# An antibody Fv against LSm6, one design at a time

Our starting design is an antibody Fv that sits against the strands and adjoining loops of U6 snRNA-associated Sm-like protein LSm6. Nothing here has been tested at the bench: the structures and all effects on binding are a model's predictions.

The target sequence: MSTNGESPAPEGAGDSRDPSGFLSEIIGAPVTVKLNSGIVYKGDLQSVDGYMNIALERCKEVAEGRVIRNWGDAFVRGNNVTYISADNA

The starting Fv: VH: DVQLQESGPGLVKPSQSLSLTCTVTGYSISSGHFLNWIRQFPGNKLEWMGYIYNEELTLYNPSLKSRISITRDTSKNQFFLQLNSVTTEDTATYYCAIEMGSTDYWGQGTLVTVSA VL: DIVLTQSPTIMSVSPGEKVTLTCSASSSVNSSTSYWYQQKPGSSPKVWIYSTSNLASGVPARFSGSGSGTSYSLTISSMEAEDAASYFCLQQGATQKTFGGGTKLELK

The two are predicted to dock like this:
Amino acid sequence: MSTNGESPAPEGAGDSRDPSGFLSEIIGAPVTVKLNSGIVYKGDLQSVDGYMNIALERCKEVAEGRVIRNWGDAFVRGNNVTYISADNA
Amino acid sequence: DVQLQESGPGLVKPSQSLSLTCTVTGYSISSGHFLNWIRQFPGNKLEWMGYIYNEELTLYNPSLKSRISITRDTSKNQFFLQLNSVTTEDTATYYCAIEMGSTDYWGQGTLVTVSA
Amino acid sequence: DIVLTQSPTIMSVSPGEKVTLTCSASSSVNSSTSYWYQQKPGSSPKVWIYSTSNLASGVPARFSGSGSGTSYSLTISSMEAEDAASYFCLQQGATQKTFGGGTKLELK
């Protein structure tokens, strides 16, 4: 018998109360990330790790209603993030 | 699967406006990806024309900025190109495209000829 | 404005030969926003290589990309007939996207 005893995982996609589960479900989706400094990024969520660090693709920095910088691939440290939201349809 | 299709008149007279529609299926354009227009001239040179993300976030190629408008209608899942005051130098194949992650999706292109 | 220069405009290559296509930028550009596109006659361009060195889905392993700063390249280790196409480099900046002029790769 397997000795790989693991805690039960949270049930089902769509449980938005589990922050790491929510972010994993939206991998590949467009997101808005706001930093504690006020900086806003828009990009496609590539990955998230156990420290809530985030990798974005096609990452653009937005200020005053316009893109001010294109970062491309970007890494955002979780401790700098005020919020992440999936951009809605 | 995401599909894009350009539509509009294939012939436009000089000094008039060129108007094109990109119809998108398999993806909701309101979901937050950048919606682009690109054109390809005779001789194959490509020129990015601009994009729209939403009504508050657009960007146009500086060479076109006084003549171009890109808008969208999320209820029809369409976005649009308008290019004013065209000349024969605007004759090109026009593409719409959506940036998604590590790739993008393009329409098949529509030839627009500007001729008197 | 960034200018991307691709030379030569046309390149003819025998099957099995190594191919190197180059793209020179007028000033240093971000490798994570540097792309290569492939276009065959009658079709729209497709992302072939993204972020300088990553192959798009379905791209054969004989392709590779490299570069930094002002100099970028696409390499085919062994030319095959299906590789004949036009190849364009692209750089995404804050204020615009810029394509290179393209190289048409032909099979001898």

Numbering runs sequentially along each chain, with no antibody scheme. Residues marked heavy or light are the binder's, and all others are the target's.

In the starting pose, heavy CDR-H1 lies over Pro30 and Asp44, while CDR-H2 covers Lys42, Val62, Arg66 and Val67. From CDR-H3, heavy Glu99 forms salt bridges with Arg58 and Lys60. The light chain follows the stretch from Ile68 to Asp73. We compare each design with the incumbent, the best so far, from which it is made.

## Heavy CDR-H1 and CDR-H2

We begin with heavy Ser31 to Lys, and the ranking is essentially unchanged. Serine only grazes Pro30, Asp87 and Asn88, and lysine likewise just brushes Pro30 and Asp87. The added charge finds no firm partner, so we keep serine.

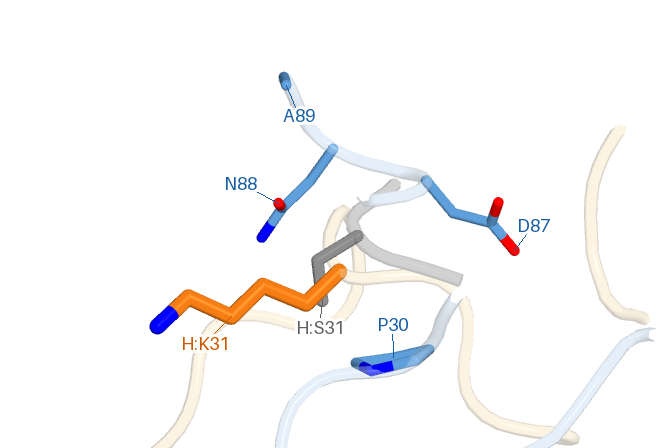
Heavy Ser31 to Lys near Pro30, Asp87 and Asn88, with the old side chain gray, the new one orange and target residues blue. The close-ups each come from a single predicted structure, whose polar contacts are dashed; the discussion ignores those that don't recur across predictions.

Next comes heavy Leu59 to Asn, a large predicted gain. Leucine has no lasting contact, whereas asparagine rests against Arg66 and Val67 and hydrogen-bonds to the Val67 backbone. Heavy Tyr51 also settles onto Lys60 and Val67. An amide suits exposed backbone groups, and probably anchors the loop here. This design becomes the incumbent.

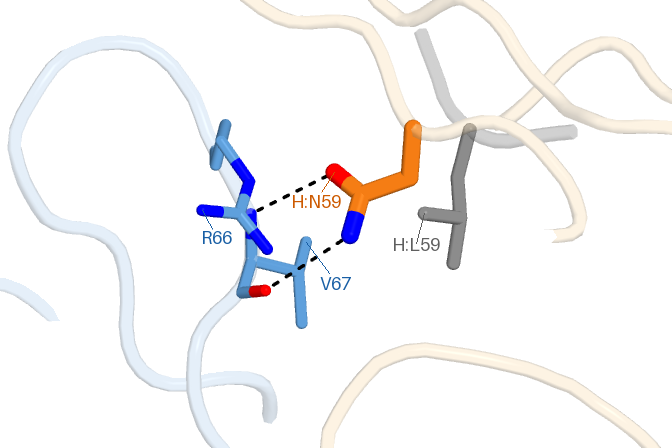
Heavy Leu59 to Asn, with Arg66 and Val67.

Now take heavy Phe34 to Leu with heavy Tyr51 to Asp. The design ranks lower. Both rings lay against Lys60 and Val67; leucine hardly reaches Lys60, and aspartate loses touch altogether. Heavy Asn59 also loses its hydrogen bond. This patch seems to prefer broad aromatic surfaces, though we cannot apportion the loss.

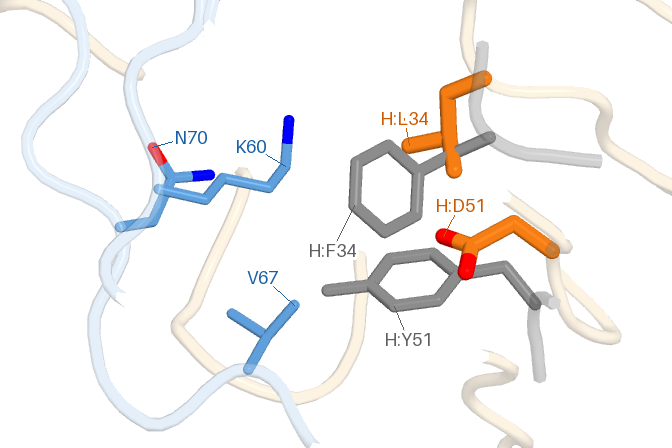
Heavy Phe34 to Leu and heavy Tyr51 to Asp, with Lys60, Val67 and Asn70.

## Where heavy and light loops share the surface

With heavy Thr58 to Ile and light Tyr35 to Phe, predicted affinity rises. Heavy position 58 keeps its backbone hydrogen bond to Gly65, while light Phe35 stays against Arg58 but gives up the tyrosine's hydrogen bond. The contacts offer no clear reason for the gain. Both mutations are carried forward.

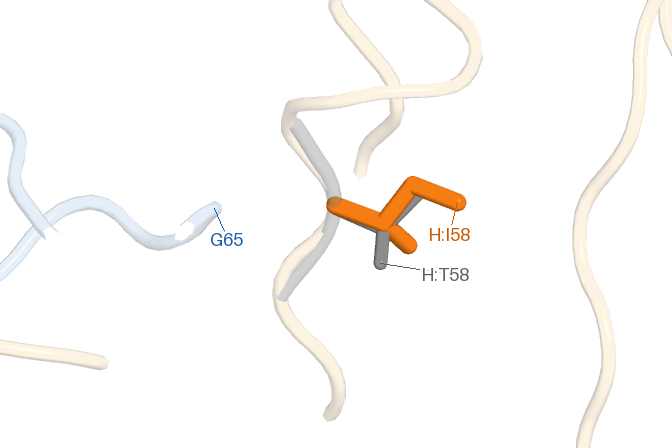
Heavy Thr58 to Ile, with Gly65.

Heavy His33 to Arg, together with light Ser32 to Lys, ranks higher. Arginine retains histidine's contact with Pro30, turns the hydrogen bond with Asp44 into a salt bridge, and reaches the Gly28 backbone. Light Lys32 gives up serine's hydrogen bonds to the backbone of Trp71 and Asp73 and only skims that stretch. The new charge pair is a plausible cause, but the mutations come together, and we keep both.

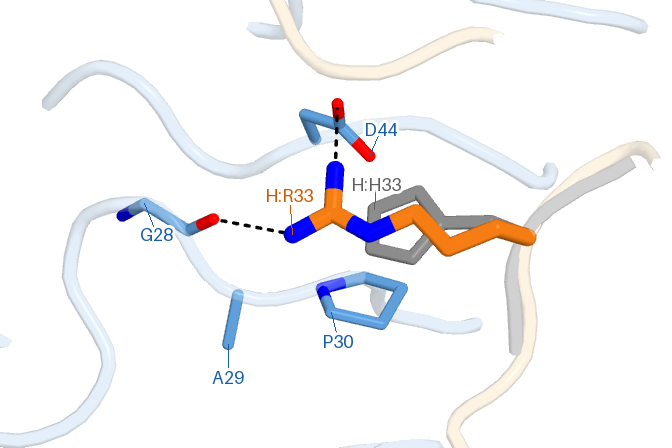
Heavy His33 to Arg, with Gly28, Pro30 and Asp44.

For heavy Tyr51 to Lys with light Thr33 to Asn, predicted affinity falls sharply. The ring that covered Lys60 and Val67 gives way to a positive charge beside Lys60, which probably repels it. Light Asn33 gains a hydrogen bond to the Asn70 backbone but loses threonine's contact with Trp71. The incumbent stands.

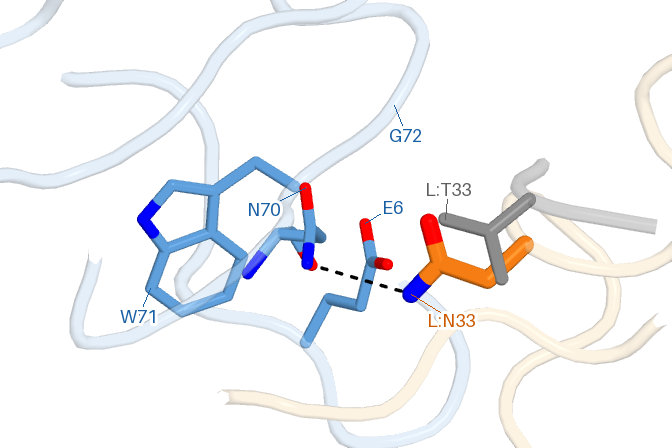
Light Thr33 to Asn, with Asn70, Trp71 and Gly72.

Heavy Glu99 to Asp is strongly disfavored by the calculation. Glutamate forms salt bridges with both Arg58 and Lys60; aspartate, one methylene shorter, reaches only Arg58. Heavy Asp104 also loses its salt bridge to Arg58. The charge is the same, so the likely problem is reach, with Lys60 left unpaired. We keep glutamate.

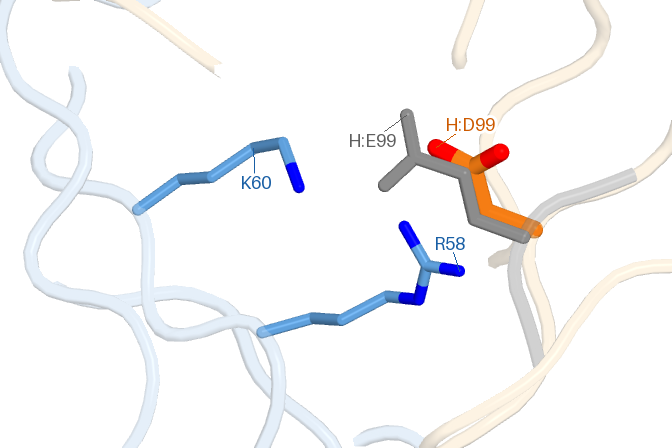
Heavy Glu99 to Asp, with Arg58 and Lys60.

## Around the heavy-chain loops

Heavy Glu55 to Asp leaves the ranking about level. Neither acid makes lasting contact with the target, so side-chain length seems to matter little here. The incumbent is unchanged.

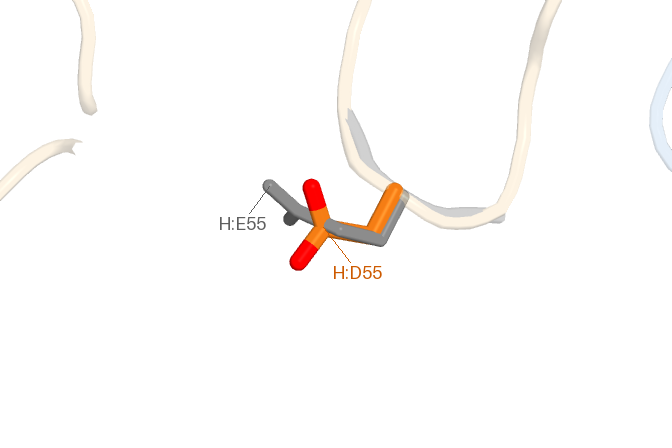
Heavy Glu55 to Asp, with no target residue near enough to draw.

Then we have heavy Ser31 to Gly, with no appreciable predicted change. In this incumbent, serine touches Asn88 and hydrogen-bonds to the Ala89 backbone, while glycine makes only glancing contacts. Those bonds to the target's C-terminus appear dispensable. Serine stays.

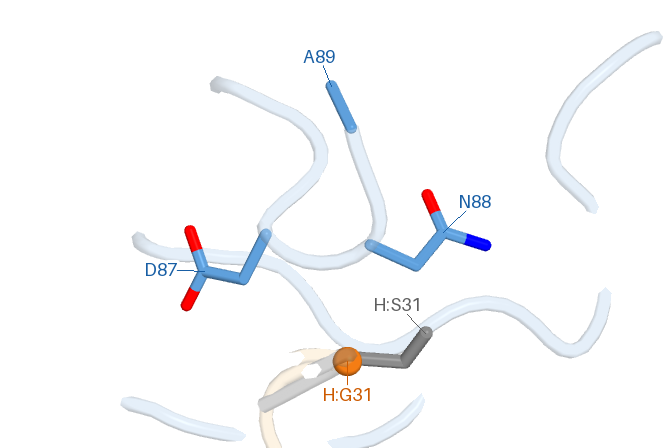
Heavy Ser31 to Gly, with Asp87, Asn88 and Ala89.

The next design combines heavy Tyr27 to Asp, heavy Arg33 to Val and heavy Asn59 to Asp, and it ranks far worse. Heavy Tyr27 had only a faint contact with Pro30 to lose. Valine, however, forfeits all of arginine's contacts with Gly28, Pro30 and Asp44. Heavy Asp59, lacking the amide's hydrogen-bond donor, no longer holds the Val67 backbone. Either loss could be costly, and we discard the set.

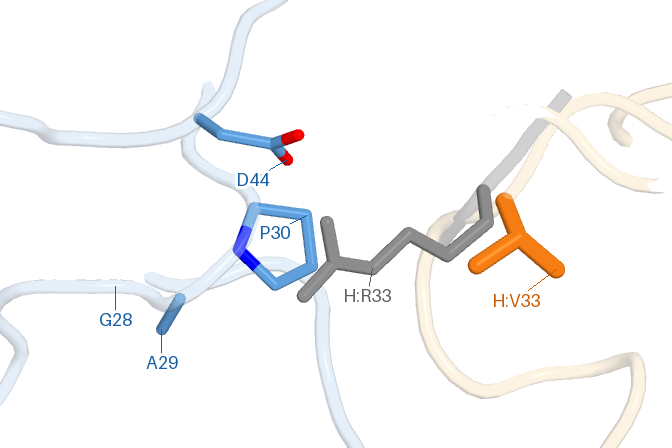
Heavy Arg33 to Val, with Gly28, Pro30 and Asp44.

## Lys60 and the neighboring strand

Consider heavy Ser31 to Gly, heavy Glu99 to Asp and light Gln92 to Asp together. The result is a predicted gain. Heavy Gly31 again lets go of the C-terminus, and heavy Asp99 now has no lasting target contact. But light Asp92, where glutamine simply lay against Asn70, forms a salt bridge with Lys60 and a backbone hydrogen bond to Asn70. Light Lys32 also pairs with Asp73.

Recall that the heavy mutations, taken singly, were neutral and strongly disfavored. The light chain seems to compensate by supplying the acid that Lys60 had lost. All three mutations enter the incumbent.

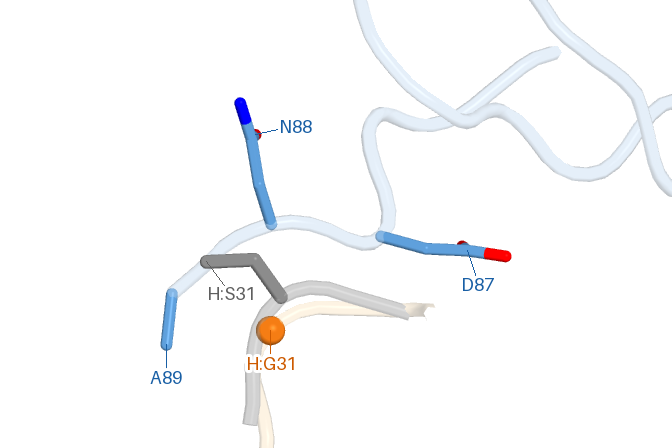
Heavy Ser31 to Gly, with Asp87, Asn88 and Ala89.

Heavy Asn59 to Val brings a large predicted loss. Valine's side chain cannot hydrogen-bond to the Val67 backbone and scarcely meets that residue. Heavy Phe34, Tyr51 and Leu57 lose their contacts with Val67 too. That fits the results with leucine and aspartate: the amide appears to hold the surrounding patch in place, so it stays.

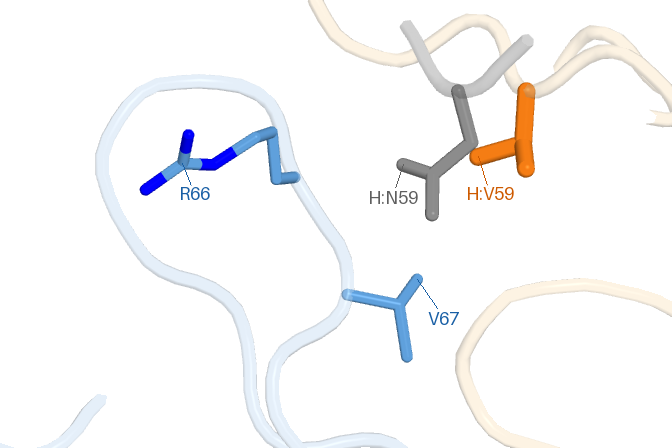
Heavy Asn59 to Val, with Arg66 and Val67.

With heavy Leu57 to Val, the ranking hardly moves. The shorter side chain keeps Val62 and Arg66 while giving up Lys42 and Val67. A smaller aliphatic group seems sufficient, but the incumbent retains leucine.

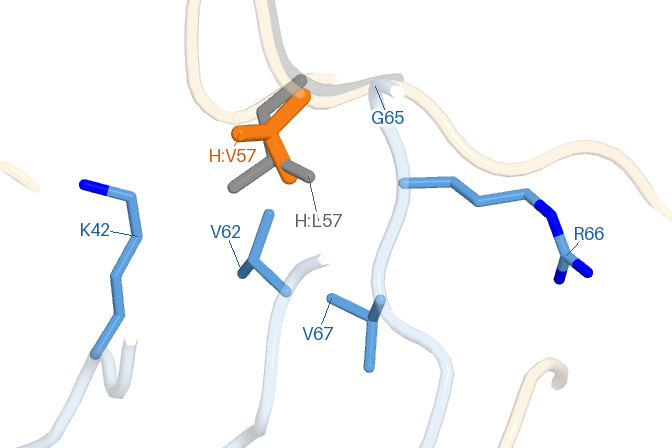
Heavy Leu57 to Val, with Lys42, Val62, Arg66 and Val67.

Now heavy Ser102 to Thr, light Asn30 to Tyr and light Thr95 to Gly: this design ranks much lower. Heavy position 102 remains only loosely near Arg58. Light Tyr30 preserves the hydrogen bond to the Trp71 backbone and adds packing, but light Gly95 loses threonine's contact with Ile68. The light Asp92 salt bridge to Lys60 also goes, as does the backbone bond from light Ala94 to Arg69. CDR-L3 may have shifted, though no single mutation can be blamed. We keep none.

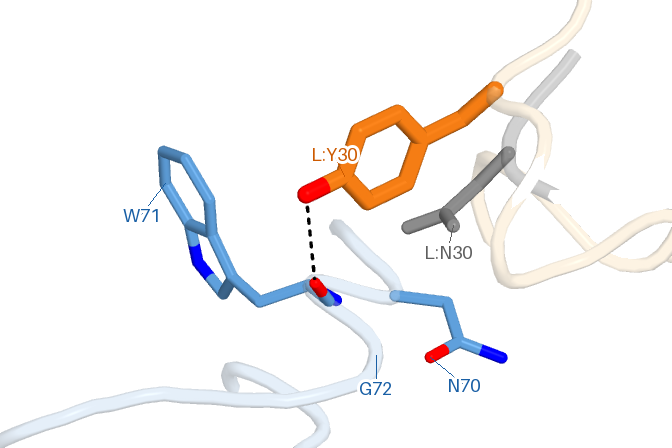
Light Asn30 to Tyr, with Asn70, Trp71 and Gly72.

Reverting light Asp92 to Gln on its own makes predicted affinity fall steeply. Glutamine lies against Asn70 but cannot form the salt bridge to Lys60, and light Lys32 parts from Asp73. Heavy Asp99 regains contact with Arg58, which evidently does not make up for it. This isolates light Asp92 as important when heavy position 99 is aspartate, and it stays.

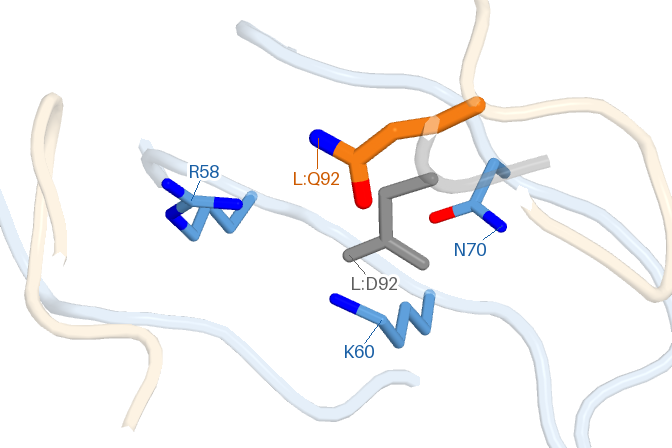
Light Asp92 to Gln, with Arg58, Lys60 and Asn70.

## The Asp44 and Val67 patches

Heavy Arg33 to His with heavy Ile58 to Thr restores the starting residues, at a large predicted loss. Histidine only brushes Pro30 and Arg58, and the salt bridge to Asp44 is gone. The backbone bond from heavy position 58 to Gly65 persists. The contacts point toward the missing arginine, without separating the two mutations. The incumbent holds.

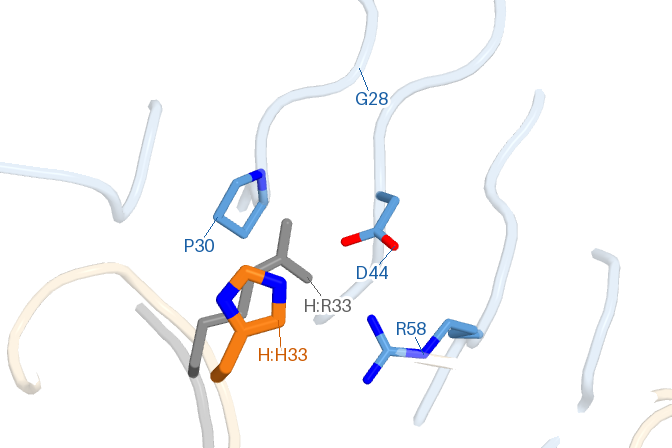
Heavy Arg33 to His, with Gly28, Pro30, Asp44 and Arg58.

Heavy Tyr51 to Lys, this time alone, is heavily disfavored by the calculation. Tyrosine rests on Val67, whereas lysine makes only fleeting contact with it and Lys60. Across the interface, light Ala94 loses its backbone bond to Arg69 and light Thr95 leaves Ile68. Since the design with aspartate here also ranked lower, the lost ring may matter as well as the charge.

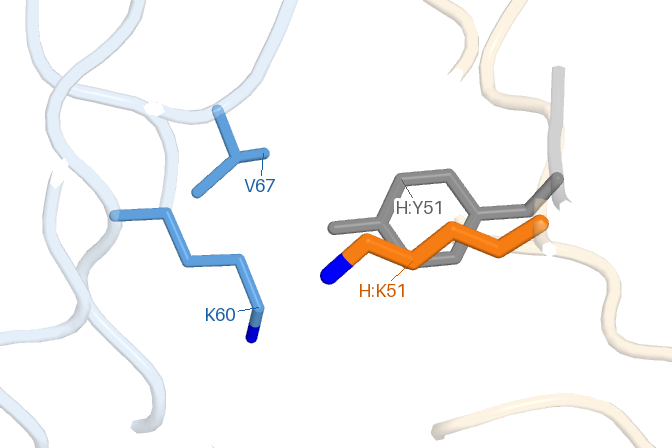
Heavy Tyr51 to Lys, with Lys60 and Val67.

## The whole interface

The best design overall is the incumbent that introduced light Asp92. It carries heavy Gly31, Arg33, Ile58, Asn59 and Asp99, with light Lys32, Phe35 and Asp92. It ranks far higher than the start, and its interface is predicted with confidence.

The final Fv: VH: DVQLQESGPGLVKPSQSLSLTCTVTGYSISGGRFLNWIRQFPGNKLEWMGYIYNEELINYNPSLKSRISITRDTSKNQFFLQLNSVTTEDTATYYCAIDMGSTDYWGQGTLVTVSA VL: DIVLTQSPTIMSVSPGEKVTLTCSASSSVNSKTSFWYQQKPGSSPKVWIYSTSNLASGVPARFSGSGSGTSYSLTISSMEAEDAASYFCLQDGATQKTFGGGTKLELK

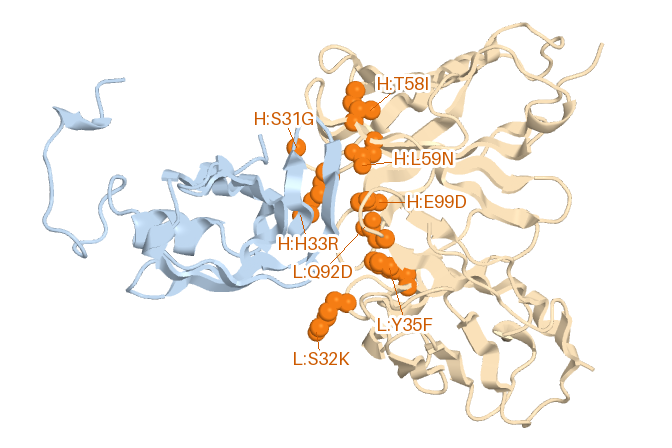
The final complex, with the target pale blue, the binder pale orange and side chains that differ from the start as orange spheres.

So what does this target want? The predictions favor an amide at heavy position 59 to bond with the Val67 backbone, and aromatic rings at heavy 34 and 51 around Val67. They favor an acid that can reach Lys60, supplied by either heavy Glu99 or light Asp92. Arginine at heavy 33, facing Asp44, is also favored, though it never changed alone. The final pose additionally pairs light Lys32 with Asp73 and lays light Ala94 and Thr95 along Arg69 and Ile68.

Heavy positions 31 and 55 tolerate the mutations tried, and heavy 57 accepts leucine or valine. The calculation argues against leucine or valine at heavy 59, lysine in place of heavy Tyr51, and leaving Lys60 without an acidic partner.